User: How can a small helical binder grip a surface where oily side chains lie among charged ones? The target is a bacterial protein annotated as polyketide cyclase / dehydrase and lipid transport.

Target: MNRVIFTIIGIILATNTMAGPFTYDIQQAGYDFDQYDLKGEATYEIFIDEFQKFPWVEQVGKNTGGSEPTISVKNKESKIDYWVSVIGKPNEYAYLVGIVQPKMVKSMFGLGKEKEVRWVSIYVAERQQTVEDTFKLYFAGKIPELNQELSRLPLFLEQEAR

Starting minibinder: MSEEESEELLTAFIAGLHALIETGVYFGADKEDTYEAFEILLEEYKKIMPPEKNNILESIVEKMKKRLEEEMKKAQ

Predicted complex (target, then binder):
Amino acid sequence: MNRVIFTIIGIILATNTMAGPFTYDIQQAGYDFDQYDLKGEATYEIFIDEFQKFPWVEQVGKNTGGSEPTISVKNKESKIDYWVSVIGKPNEYAYLVGIVQPKMVKSMFGLGKEKEVRWVSIYVAERQQTVEDTFKLYFAGKIPELNQELSRLPLFLEQEAR
Amino acid sequence: MSEEESEELLTAFIAGLHALIETGVYFGADKEDTYEAFEILLEEYKKIMPPEKNNILESIVEKMKKRLEEEMKKAQ
Repeated sequence: MNRVIFTIIGIILATNTMAGPFTYDIQQAGYDFDQYDLKGEATYEIFIDEFQKFPWVEQVGKNTGGSEPTISVKNKESKIDYWVSVIGKPNEYAYLVGIVQPKMVKSMFGLGKEKEVRWVSIYVAERQQTVEDTFKLYFAGKIPELNQELSRLPLFLEQEAR
Repeated sequence: MSEEESEELLTAFIAGLHALIETGVYFGADKEDTYEAFEILLEEYKKIMPPEKNNILESIVEKMKKRLEEEMKKAQ
């Protein structure tokens, strides 16, 4: 009698995990720009764990001729990606955060043909909490709110993404 | 220094570096002259920001030097 109840409870507790639209990957310091450690599904909780455990101190400022260390989250539905990297030295660094989204651009001071490109806007986030709060907005799909928060940060660079 | 003040100074610093890049590329300046302008701007901001920001400021300049080289190559 009790064993049948535990079996039914055990089967019920084998939950469906619904994959969201988010995946993530990690570039280690010195990787080629097209080289990634593919990690799979991302949630805010998965991202926070990876971000807090990542060895930023050991990897920041390495001059290897490759990529800076980066955790990237991709949304396969919206095509809006959000990533975090670093700038500085092991004893004194800030985060860089980048939002990647489609944009119509013109070349030659607005005189060229219009085309749609992947556009990255990169900001300086001096605090870990800023990275965590903005990723929370990203995973919640609150892109206008995310862009509003990012606009308060120092803009590091904008360009066509590779 | 408050966090807001630090963010405002970083914004102005980065905007200044971008303006130097755009001006140097537009007028065909020698890259070494533009590098010197970067160092002048860097030293002015080191005077007004806390010393614990120096490594971040220097790292920003190093990235902007690479950006200048890329932009000057495109203009050739």

Expert: It has to cover nonpolar groups, such as the target's Ile87 and Phe156, while leaving charges like Glu92 and Glu126 with water or a partner. The binder presents its first and third helices to this site. All structures and binding effects here are computed predictions, plausible but unmeasured.

User: What does N55S do to the binder?

Expert: It ranks better and becomes the incumbent. On helix 3, Asn55 hydrogen-bonds to the target's Asn91 and Glu92. Serine keeps a bond to the Glu92 backbone and still touches Lys89, while the binder's Ser59 gains a bond to the target's Gly88 backbone. The smaller residue may let the helix settle against this loop.

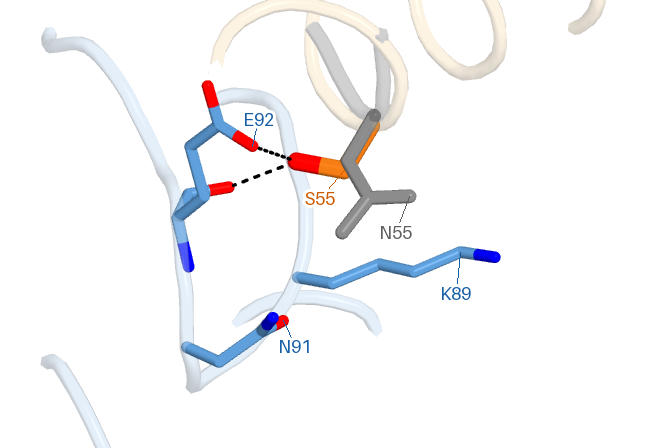
N55S near target Lys89, Asn91 and Glu92, with the old side chain gray, the new one orange and target residues blue. Throughout, dashed lines are the polar contacts of just the one model drawn; the description keeps to bonds found in a majority of the models.

User: And R67Y on top of that?

Expert: It comes out far ahead in the prediction and is carried forward. Tyrosine, further along helix 3, loses arginine's hydrogen bond to the target's Gln159 but stays against Leu157. An aromatic ring probably suits that oily neighbor better than a flexible, charged chain. Elsewhere, the binder's Lys53 trades its backbone bond to the target's Glu92 for a salt bridge, and Ser59's new bond disappears.

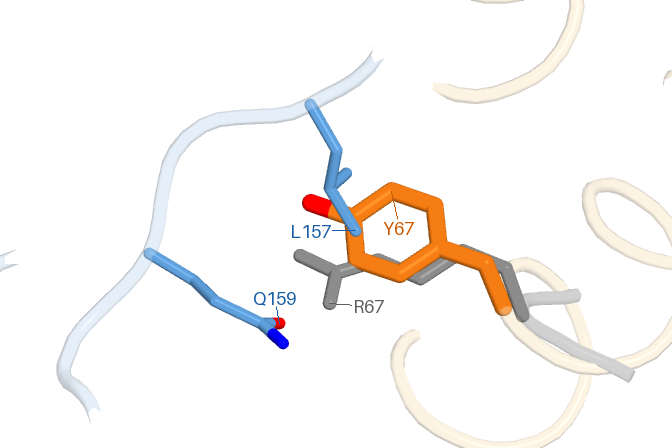
R67Y beside target Leu157 and Gln159.

User: How does I56T fare?

Expert: Far worse than the incumbent. Ile56 in helix 3 rests against the target's Glu92 and Tyr93, and with threonine the binder cannot be placed reliably. This spot likely needs isoleucine's larger nonpolar surface.

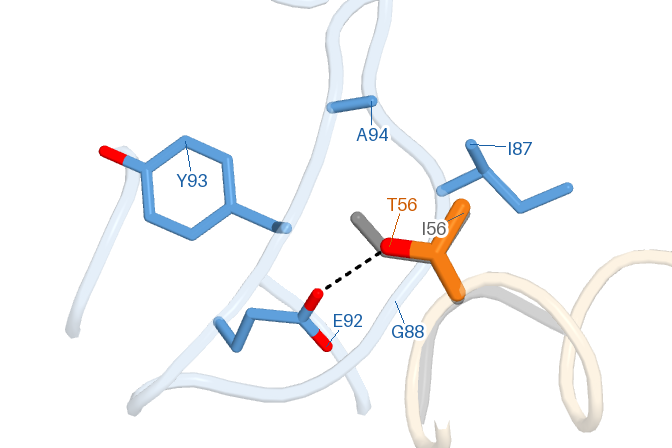
I56T among target Ile87, Glu92, Tyr93 and Ala94.

User: What about K53R?

Expert: It ranks worse, so lysine stays. Both residues form salt bridges from helix 3 to the target's Glu92 and Glu126, leaving the drop unexplained by contacts.

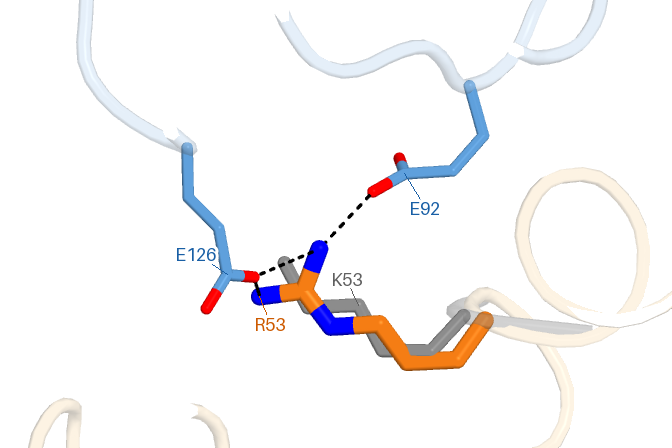
K53R with target Glu92 and Glu126.

User: What happens with S59E?

Expert: The design falls far behind. Glutamate keeps serine's contact with the target's Ile87, reaches Gly88 and forms a salt bridge with Lys89. However, the binder's Thr11, on the other helix, leaves the target's Pro154. A longer, charged residue here may nudge the whole binder out of position.

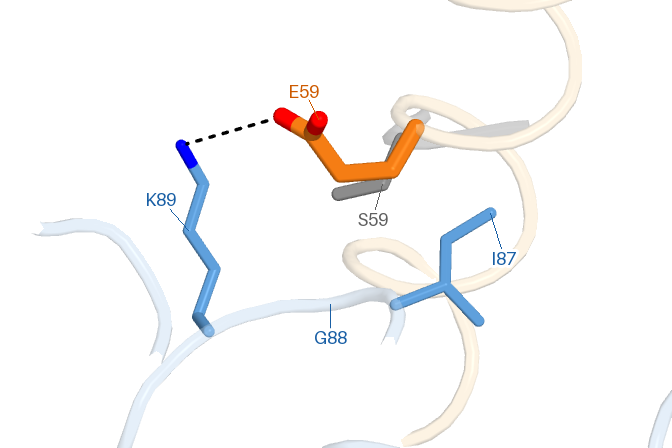
S59E beside target Ile87, Gly88 and Lys89.

User: And I60W?

Expert: That ranks far worse. Ile60 of helix 3 lies against the target's Ile87 and Phe156, whereas the tryptophan variant has no dependable binding position. The large ring probably does not fit.

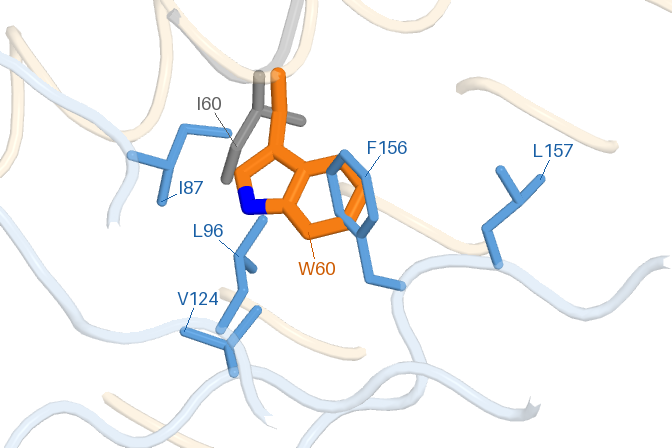
I60W laid onto the incumbent's pose, among target Ile87, Val124, Phe156 and Leu157.

User: On helix 1, what does L10R do?

Expert: It comes out far behind. Leu10 nestles against the target's Glu126 and Pro154. Arginine could in principle pair with that glutamate, but the prediction finds no convincing complex, perhaps because a charge is costly in this sheltered spot.

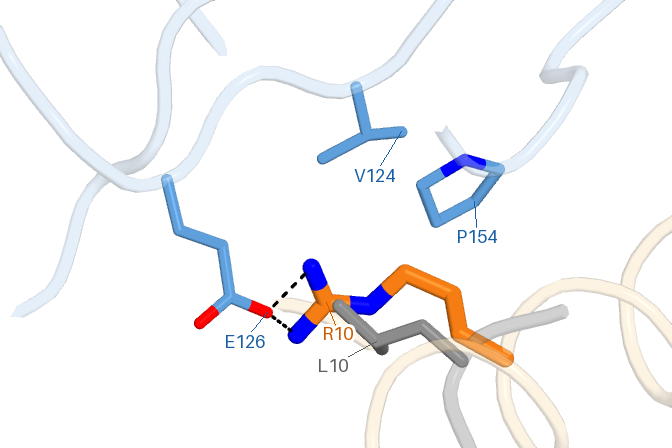
L10R near target Val124, Glu126 and Pro154.

User: How about I56P?

Expert: This change ranks far worse. Isoleucine's contacts with the target's Glu92 and Tyr93 give way to an uncertain pose. Like threonine, proline offers less nonpolar reach, and it may also distort the helix.

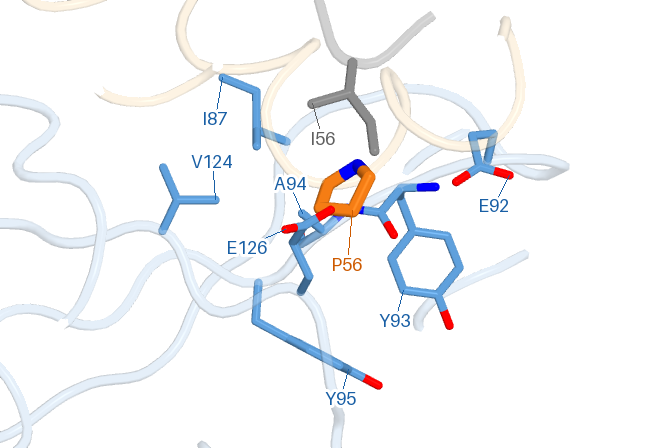
I56P laid onto the incumbent's pose, near target Glu92, Tyr93 and Ala94.

User: Where does K63H land?

Expert: About level, so the incumbent stands. Histidine gives up lysine's salt bridge to the target's Glu68, keeps touching Phe156 and adds Ile87. Either the bridge matters little or the new contact offsets it.

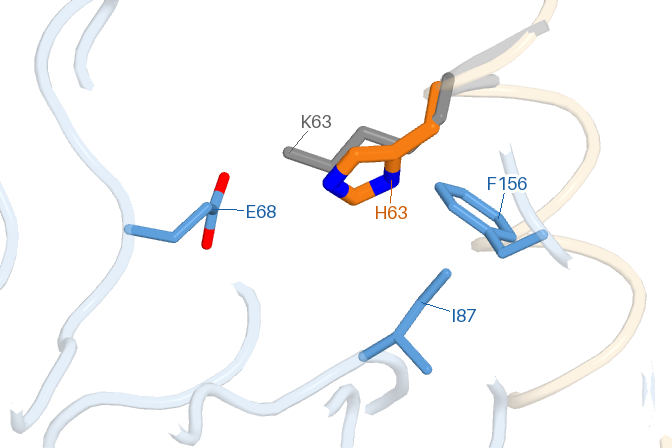
K63H with target Glu68, Ile87 and Phe156.

User: What does L10W give?

Expert: A design that ranks worse. Tryptophan retains leucine's contacts with the target's Glu126 and Pro154 and even hydrogen-bonds to Glu126. Its bulk may cost more than that bond returns.

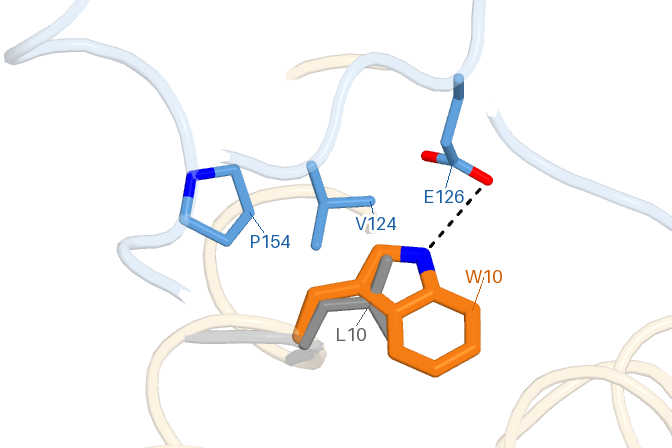
L10W near target Val124, Glu126 and Pro154.

User: And M64Y, on helix 3?

Expert: It finishes far behind. Like methionine, tyrosine touches the target's Phe156, and it adds a hydrogen bond to that residue's backbone. But the binder's His18 loses its own bond to that backbone, and Lys53 parts from the target's Glu92. The rigid ring seems to displace an existing partner.

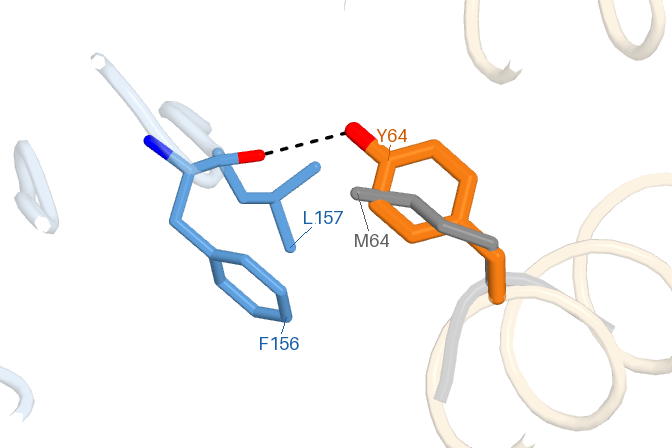
M64Y beside target Phe156 and Leu157.

User: What is the effect of E52Y?

Expert: The ranking hardly moves, and the change is not kept. Glu52 in helix 3 only grazes the target's Glu92. Tyrosine leans on it more fully, but the binder's Lys53 loses its salt bridge there, so the effects may cancel.

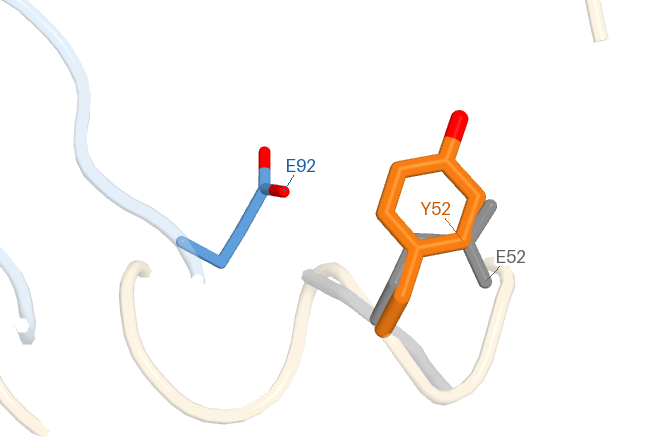
E52Y next to target Glu92.

User: And E3D?

Expert: It ranks about the same, so glutamate remains. Near the start of helix 1, either acid touches the target's Arg127 and forms a salt bridge, suggesting that the exact length matters little.

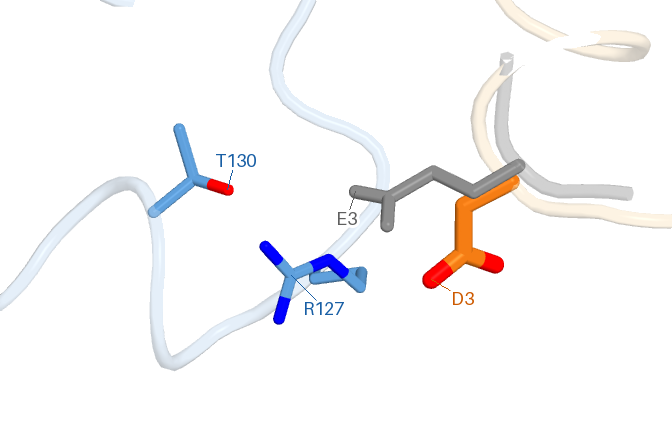
E3D near target Arg127 and Thr130.

User: How does S6P compare?

Expert: It ranks far worse. Ser6 hydrogen-bonds to the target's Glu126, while proline holds no lasting contact. The binder's Leu10 also shifts from the target's Glu126 toward Val124, and Glu3 fits less closely against Arg127. Proline probably disturbs helix 1 as well as removing the bond.

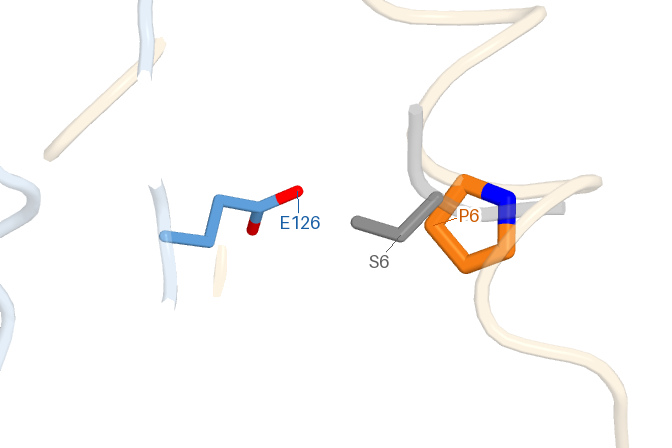
S6P beside target Glu126.

User: What about L10V?

Expert: The prediction puts it far behind. Valine still touches the target's Pro154 but no longer reaches Glu126. Taken with arginine and tryptophan, this suggests the position needs an uncharged side chain of about leucine's size.

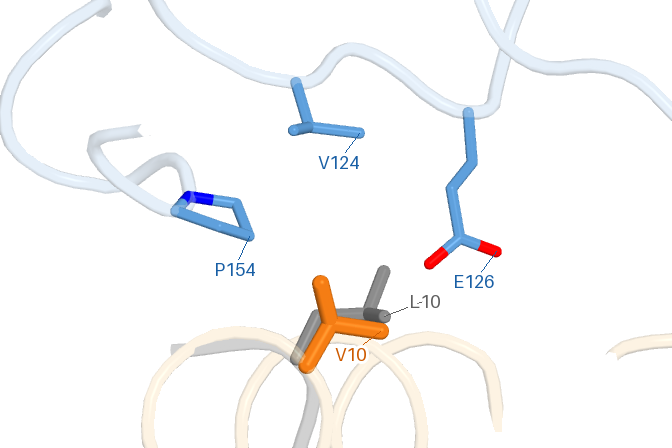
L10V near target Val124, Glu126 and Pro154.

User: And I14W?

Expert: It comes out far behind. Ile14 of helix 1 sits against the target's Phe156, and with tryptophan no trustworthy arrangement emerges. Crowding is the likely cause.

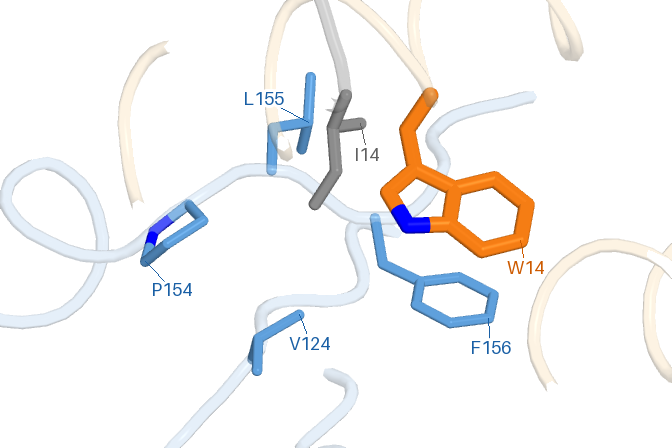
I14W among target Val124, Pro154, Leu155 and Phe156.

User: What does E52S do?

Expert: It roughly ties with the incumbent and is not adopted. Serine, like glutamate, just brushes the target's Glu92. Together with the tyrosine result, this suggests a tolerant position at the rim.

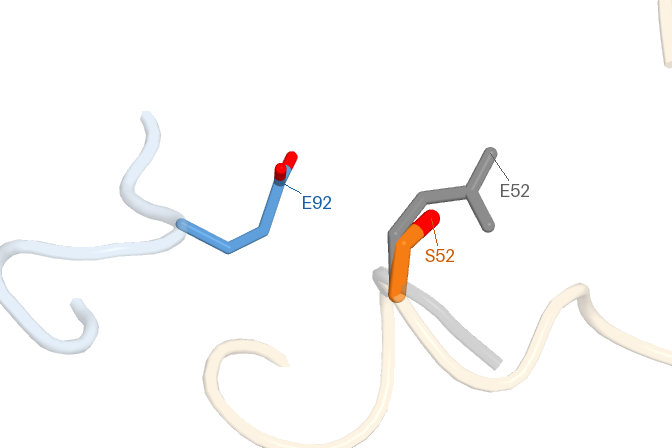
E52S next to target Glu92.

User: Which design is best overall?

Expert: The one carrying N55S and R67Y. It ranks far better than the start, and its interface is predicted with confidence.

Final binder: MSEEESEELLTAFIAGLHALIETGVYFGADKEDTYEAFEILLEEYKKIMPPEKNSILESIVEKMKKYLEEEMKKAQ

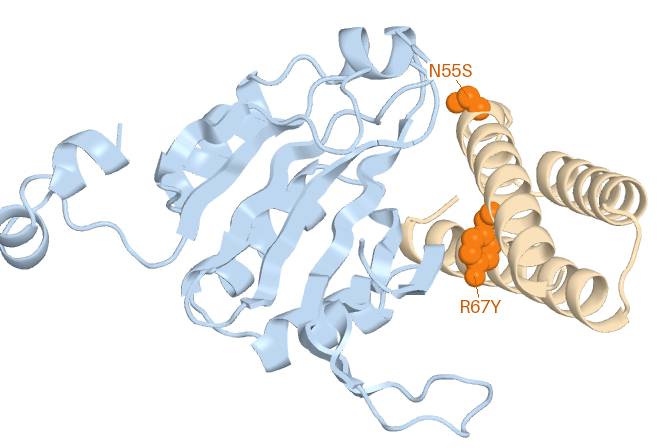
The final complex, with the target pale blue, the binder pale orange and the side chains changed from the start as orange spheres.

User: So what does this target want from a binder?

Expert: The predictions favor a closely fitted core of medium-sized nonpolar side chains. The binder's Ile14, Ile60 and Met64 gather around the target's Phe156, Leu10 covers Pro154 and Glu126, and Ile56 meets Glu92 and Tyr93. Beside that core, they favor tyrosine at binder position 67 against the target's Leu157, and small serines at 55 and 59 along the stretch from Ile87 to Glu92.

Among the binder's polar contacts, Ser6 and Lys53 are worth keeping opposite the target's Glu126, as is His18 at the Phe156 backbone. Position 3 accepts either acid, 63 takes lysine or histidine, and 52 is permissive.

The predictions disfavor bulky aromatics in the core, smaller residues at 10 or 56, arginine at 10 or 53, glutamate at 59 and proline within the contacting helices. An added hydrogen bond or salt bridge does not appear to compensate for a poorer fit.